Substitutions in a minibinder for a TolB N-terminal domain-containing protein

The target is a TolB N-terminal domain-containing protein from Myxococcota.

Target sequence: MRRALPALAVLLLSGAAHAAPVGAPAPSVEVVIPNATGAPGIDPTLLTIAHQQVSRTLQDHPALLVVSAGAPRSAGRPRYTVQTSVEEVRWRTGRHVSVRLRLTFASGGSPVLALSGRARVDQRGGGPRAIEGEAVRGAARSCMSSFDRVALPRLRP

Starting binder sequence: MSVDIPADDIESITVTVDYYDKETGISYSPTIELLLPGGDPVRRLEFGLPSPDISATVEFVFDEGGRLTDVRFSADDPNITLESIEVRRRER

This is the structural model for those sequences.
Amino acid sequence: MRRALPALAVLLLSGAAHAAPVGAPAPSVEVVIPNATGAPGIDPTLLTIAHQQVSRTLQDHPALLVVSAGAPRSAGRPRYTVQTSVEEVRWRTGRHVSVRLRLTFASGGSPVLALSGRARVDQRGGGPRAIEGEAVRGAARSCMSSFDRVALPRLRP
Amino acid sequence: MSVDIPADDIESITVTVDYYDKETGISYSPTIELLLPGGDPVRRLEFGLPSPDISATVEFVFDEGGRLTDVRFSADDPNITLESIEVRRRER
């Protein structure tokens, strides 16, 4: 009487964090980056663009380690949640779009810093979606333009 | 600009700067909002801008009594202007 083969134990170890390459500066701050939110009626595609732009900028920053919300805490590195909000997408007379974006840095649910930014695209060419995307990316760059000078010193231990 | 606010009364400071990048035709308006729950004074904010090596500075001047008496803006580029400074006071 032969019963079942033993179940194949698939142990997939998911690494929660990746070590920096040898010789790179060690990060000093951890960030969690939830999906972007937006005011009612804002196209979800624009929220995705905002999230991707902010995440890319933060992931590339040598002082930051991007972690998942459930990752174990590191001694000596404070952790902040970076909430992205697309607050306004407004078409103006003619062919101009203005986007306003807000980044809120919070520790333990308490906001400690906000960076906001607006961009307006005055240029012609491309369809309305492409122009909106450019303005969202510009607003994200505007939010991040003072990060090193203002936010990072206040976030480091 | 002239003001008269005790540092302990300042709940938050919000500063917005405008920058027009003539190379791309994009206008940027970065904003910094600082929440000051302990009443610690902020002396200086420096804005980095998304494009060139240019900056703008807002200086907060406090007297010996710890009162905010002046806010001063300076920038090295005429395409950088101060849009607004907002100082929010605690309710008592």

All structures and effects described here come from computed models, not from measurements.

How does I26E+P30E+G48Y affect complex formation with the target?

Result: Complex formation is predicted to be disfavoured, and the starting binder remains the parent, the best design so far. In it, Ile26 rests on target Glu134, Pro30 grazes the surface near target Ser142, and the Gly48 backbone hydrogen-bonds to target Ser145 and Ser146. The candidate has no reliable pose. Charge repulsion at 26 or crowding at 48 could contribute, but neither is tested alone.

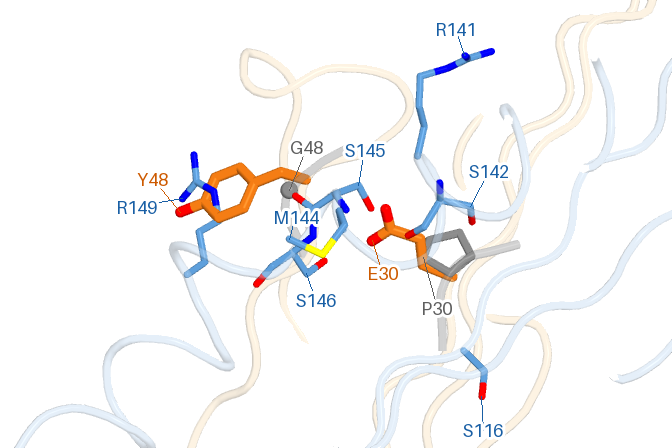
P30E and G48Y near target Ser142, Ser145 and Ser146, overlaid on the parent's pose, with old side chains gray, new ones orange and target residues blue. Here and below, any dashes link polar atoms that lie close in one sampled model; the text follows the consensus of the predictions, so the two can differ.

Is the P30Q+E33Q+D40E candidate a weaker or stronger partner for the target?

Result: Stronger, the model suggests, and it becomes the parent. Where proline hardly touched, Gln30 hydrogen-bonds to target Ser145, Ser146 and the Ser142 backbone. Gln33 keeps a backbone bond to target Ala114 but gives up glutamate's salt bridge with Arg102, while loop position 40 makes no lasting contact either way. An amide suits a serine-rich patch, though the gain belongs to the substitutions as a group.

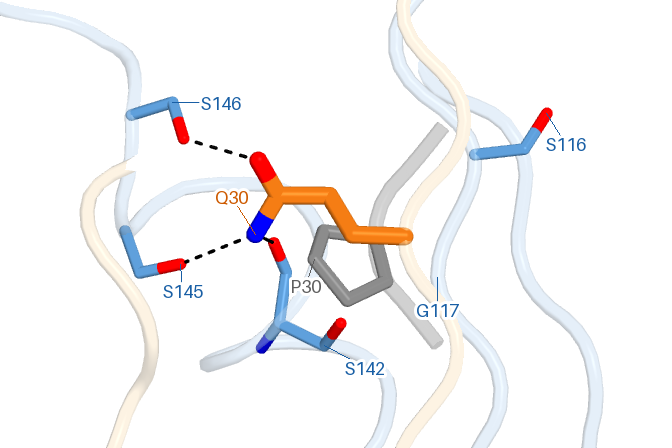
P30Q beside target Ser142, Ser145 and Ser146.

Explain what L34P does to binding.

Result: It is predicted to impair binding severely, so the parent stays. Leu34 lies against target Arg154, in a binder strand that pairs with a target strand. With proline, no dependable pose emerges. Lacking a backbone NH and fitting strands poorly, proline probably distorts this segment as well as removing leucine's packing.

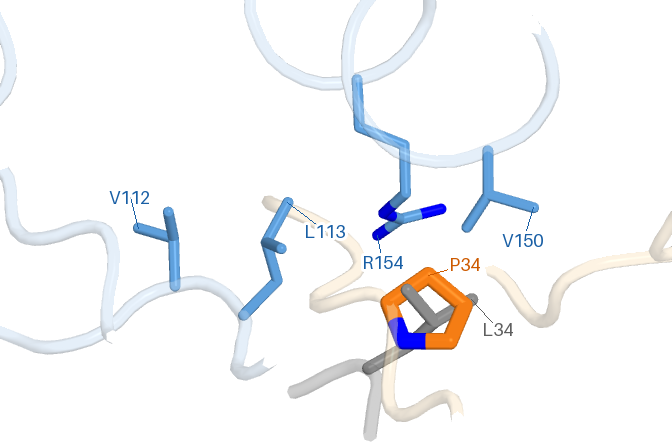
L34P, overlaid on the parent's pose, near target Leu113, Val150 and Arg154.

How is the thermodynamic favourability of binding affected by Q30E+L36N+E46R?

Result: It is expected to fall sharply, and the candidate, whose pose is uncertain, is dropped. In the parent, Gln30 bonds to the target serines, loop residue Leu36 brushes target Arg154, and Glu46 lies against target Arg149. Glutamate at 30 cannot donate a hydrogen bond as glutamine does, and arginine at 46 would face a like charge. Either could matter.

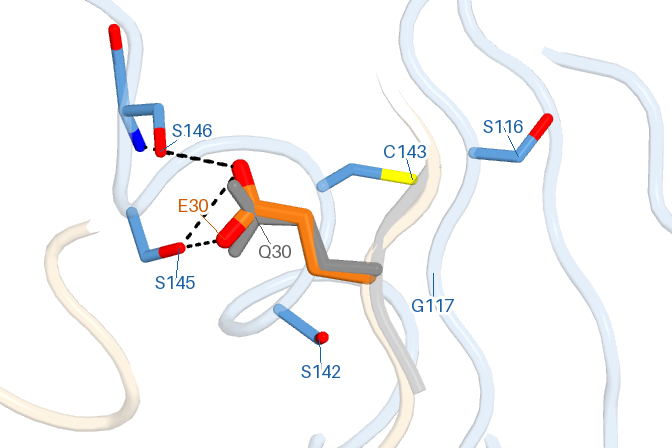
Q30E with target Ser142, Ser145 and Ser146.

Predict the outcome of L49K on complex formation.

Result: The model disfavours complex formation, and Leu49 is kept. Both leucine and lysine only skim target Ser145 from a binder loop, so the contacts do not explain the loss. Extra positive charge may be unwelcome near an arginine-rich surface.

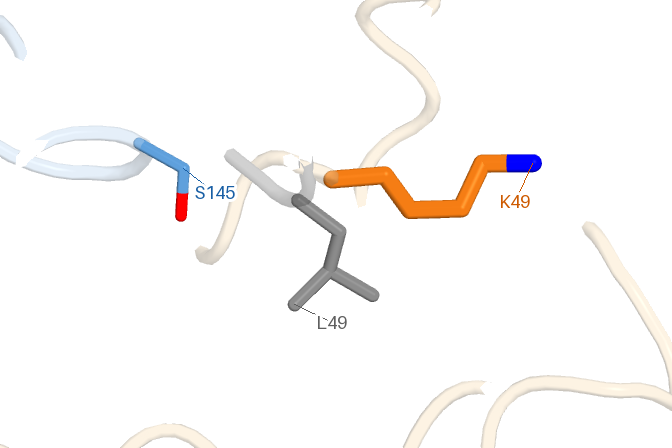
L49K next to target Ser145.

Does Q30Y make a weaker or stronger partner?

Result: Much weaker, by prediction, so Gln30 stays. Its hydrogen bonds to target Ser142, Ser145 and Ser146 give way to a complex that cannot be modelled with confidence. A large, rigid ring probably fits poorly where the slender amide reaches the helix.

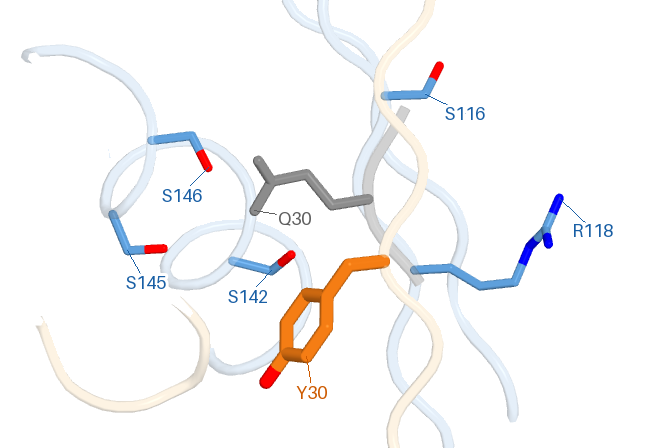
Q30Y among target Ser116, Arg118, Ser142, Ser145 and Ser146.

What does L35F do to binding?

Result: It greatly enhances predicted binding and is carried forward. Like leucine, Phe35 packs against target Pro111 and Val112 and forms a backbone bond with Val112, but it also reaches Leu113. The broader ring seems to cover this nonpolar patch more fully. Farther along the strand, binder Tyr28 gains a hydrogen bond to target Arg141.

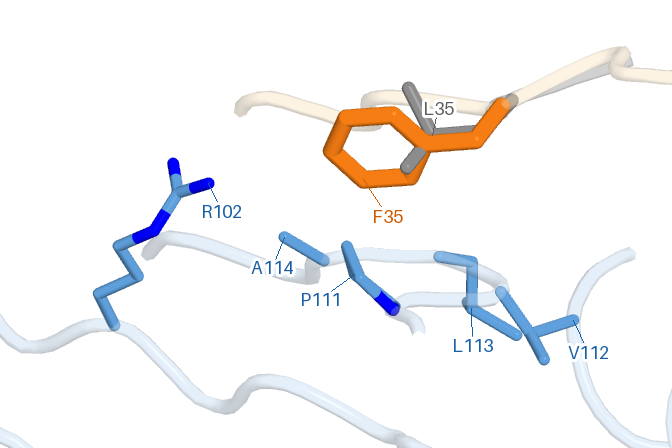
L35F with target Pro111, Val112 and Leu113.

Does G48V raise or lower the thermodynamic favourability of binding?

Result: Computed favourability goes up, and this candidate is the new parent. Val48 preserves the backbone bonds to target Ser145 and Ser146 and adds packing against Arg149, with which binder Glu46 now forms a salt bridge. Valine suits a strand and may help hold the arginine in place.

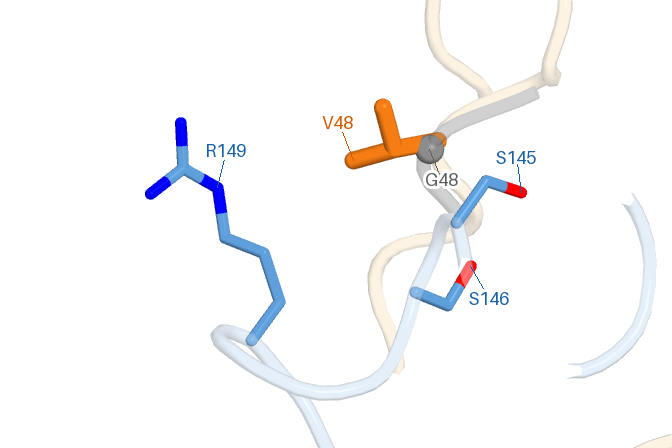
G48V beside target Ser145, Ser146 and Arg149.

What outcome does S27L have on complex formation?

Result: Complex formation is predicted to be essentially unaffected, and the parent is retained. Leu27 loses serine's side-chain hydrogen bond to target Arg120 but keeps the backbone pairing and packing, while binder Ile26 picks up target Ala119. The serine hydroxyl appears dispensable.

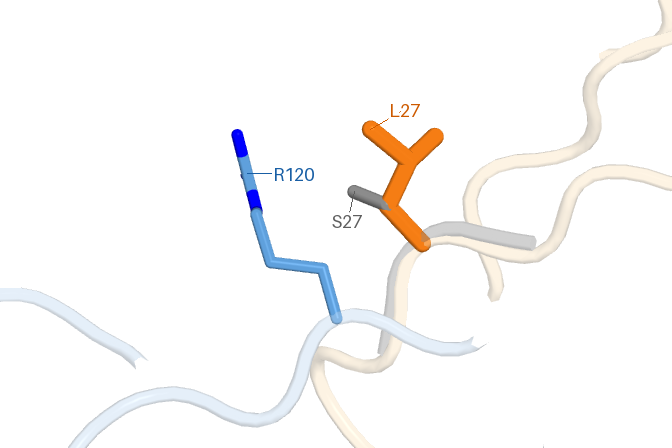
S27L against target Arg120.

Is S27P+E46Y+L49V a weaker or stronger partner than the parent?

Result: Weaker in the model, and it is set aside. Pro27 retains a backbone bond to target Arg120 without serine's side-chain bond. Tyr46 still lies on target Arg149 but cannot form the salt bridge, and Val49 loses leucine's faint touch on Ser145. Binder Gln30 also loses its bond to the target Ser142 backbone, although Tyr19 gains one to that serine. The cost may be shared among these changes.

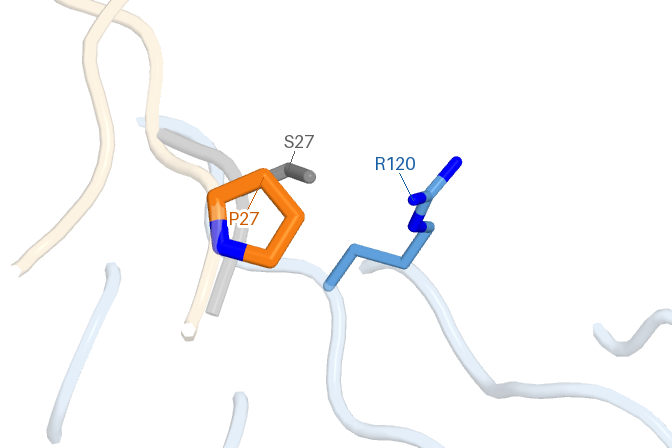
S27P against target Arg120.

Explain the effect of Y28F+E46N+L49F on binding.

Result: It strongly impairs modelled binding, so none of these is kept. Phe28 still sits on target Ala119 and Gly138 but lacks the hydroxyl to bond with Arg141. Asn46 touches target Arg149 without a salt bridge, and Phe49, like leucine, scarcely meets Ser145. Losing polar links to both arginines is a plausible cause, though the substitutions are not separated.

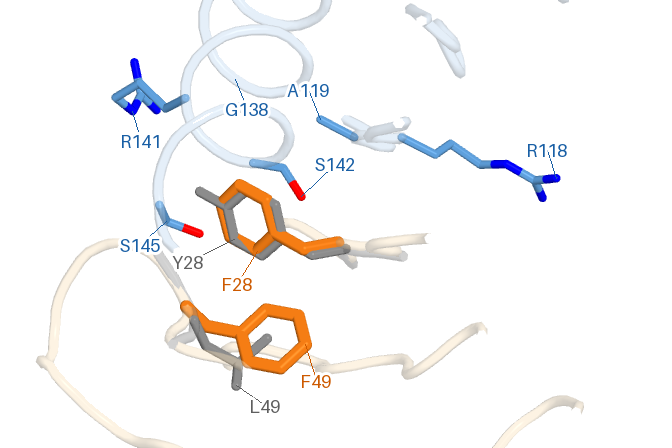
Y28F and L49F near target Ala119, Gly138, Arg141 and Ser145.

What happens to the thermodynamic favourability of binding with L34F?

Result: It drops steeply in the prediction, and Leu34 stays. Phe34 keeps leucine's packing on target Leu113 and Arg154 and even adds Val150, so the contacts alone do not account for this. The ring may fit awkwardly between the target's strand and helix. Touching more residues need not mean fitting better.

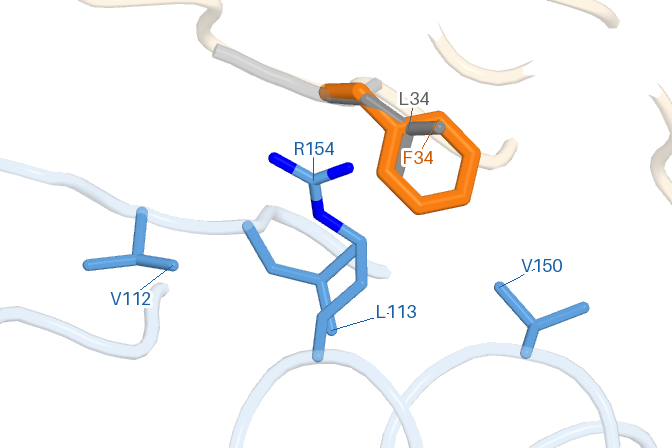
L34F among target Val112, Leu113, Val150 and Arg154.

Predict how S27A+L34F+F35P affects complex formation.

Result: Complex formation is computed to be heavily disfavoured, and the parent stands. Ala27 keeps the backbone pairing with target Arg120 but not the side-chain bond, and Phe34 touches Arg154 without Leu113. Pro35 loses the packing on target Pro111, Val112 and Leu113, along with the backbone bond to Val112. That likely hurts, but L34F is already costly alone, so proline's share is unknown.

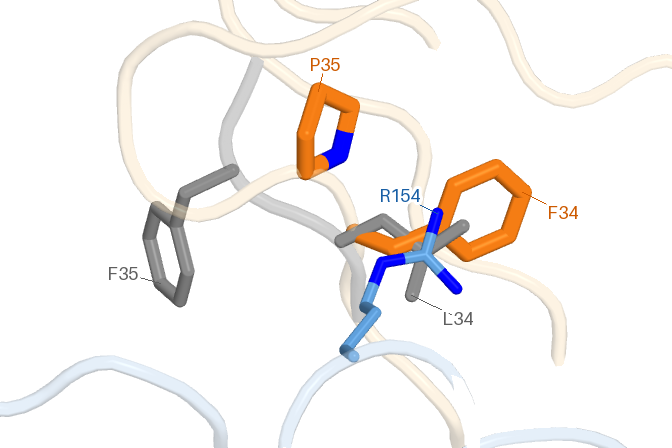
F35P and L34F near target Arg154, with the parent overlaid on the candidate's pose.

Is the P41Q candidate a weaker or stronger partner?

Result: Neither, according to the model, so the parent is unchanged. Position 41 lies in a binder loop and makes no persistent target contact as proline or glutamine, which probably explains the tolerance.

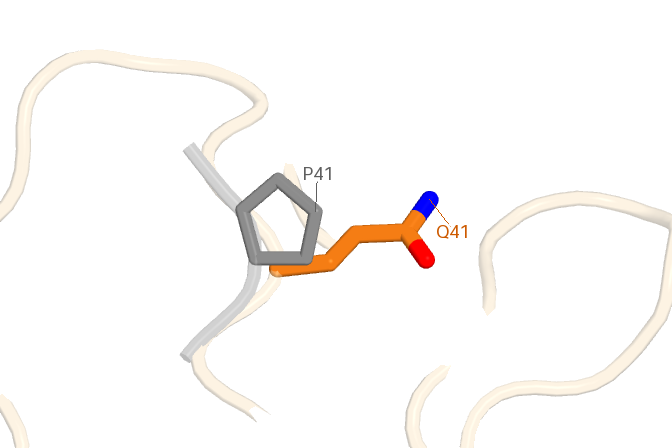
P41Q, with no target residue near enough to be drawn.

Explain what L34A+E46L+L49M does to binding.

Result: It is expected to impair binding greatly and is not adopted. Ala34 only grazes target Leu113 and Arg154, where leucine packed. Leu46 contacts target Arg149 but cannot pair with its charge, and Met49 remains marginal at Ser145. Binder Leu45 also loses contact with target Val150. Poorer packing and the missing salt bridge may both contribute.

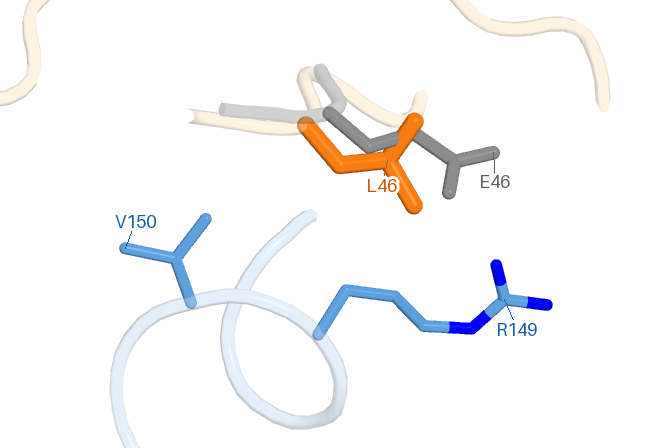
E46L near target Arg149 and Val150.

How does Q33Y+E46N+V48L change the thermodynamic favourability of binding?

Result: It goes down in the model, and the parent is kept. Tyr33 trades the hydrogen bond that Gln33 makes to target Arg102 in this parent for packing on Arg102, Ala114 and Ser116, with its backbone pairing intact. Leu48 matches valine's contacts, while Asn46 forfeits the salt bridge to target Arg149. The added packing seemingly fails to offset the lost polar links.

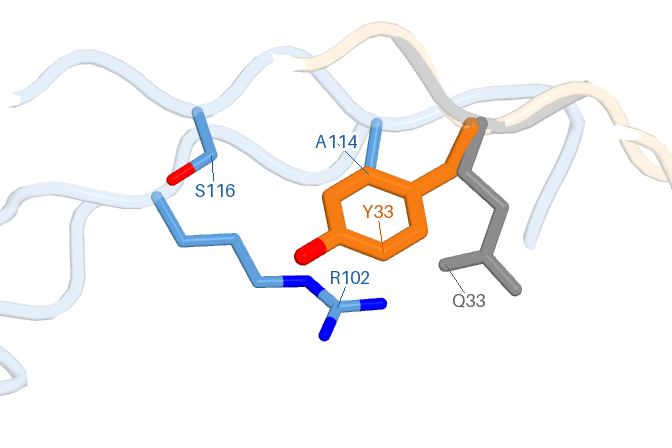
Q33Y with target Arg102, Ala114 and Ser116.

The best design carries P30Q+E33Q+L35F+D40E+G48V. It has a confidently modelled interface and is predicted to bind far better than the starting binder.

Final binder sequence: MSVDIPADDIESITVTVDYYDKETGISYSQTIQLFLPGGEPVRRLEFVLPSPDISATVEFVFDEGGRLTDVRFSADDPNITLESIEVRRRER

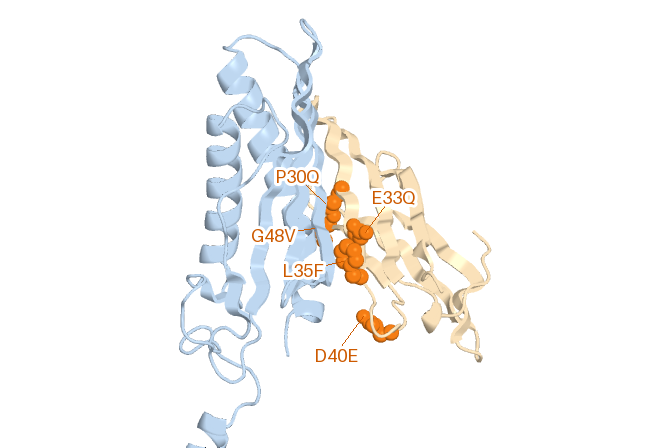
The final complex, with the target pale blue, the binder pale orange and side chains that differ from the start as orange spheres.

For this target, the predictions favour a binder strand that pairs through its backbone at positions 27, 29, 31, 33 and 35 with the target strand spanning Val112 to Arg120. Along it, they favour phenylalanine at 35 over the target's nonpolar patch, leucine at 34 against Leu113 and Arg154, and glutamine at 30 among the helix serines. Tyrosine at 28 may help through its bond to target Arg141.

On the neighbouring binder strand, valine at 48 is preferred to glycine, and glutamate at 46 pairs with target Arg149. Every candidate replacing that glutamate fares worse, though always with other substitutions present. Position 27 tolerates leucine, and position 41 glutamine. The predictions argue against proline or phenylalanine at 34, tyrosine at 30 and lysine at 49. Glutamate at 30, proline at 35 and alanine at 34 are also suspect, but only on the evidence of combined substitutions.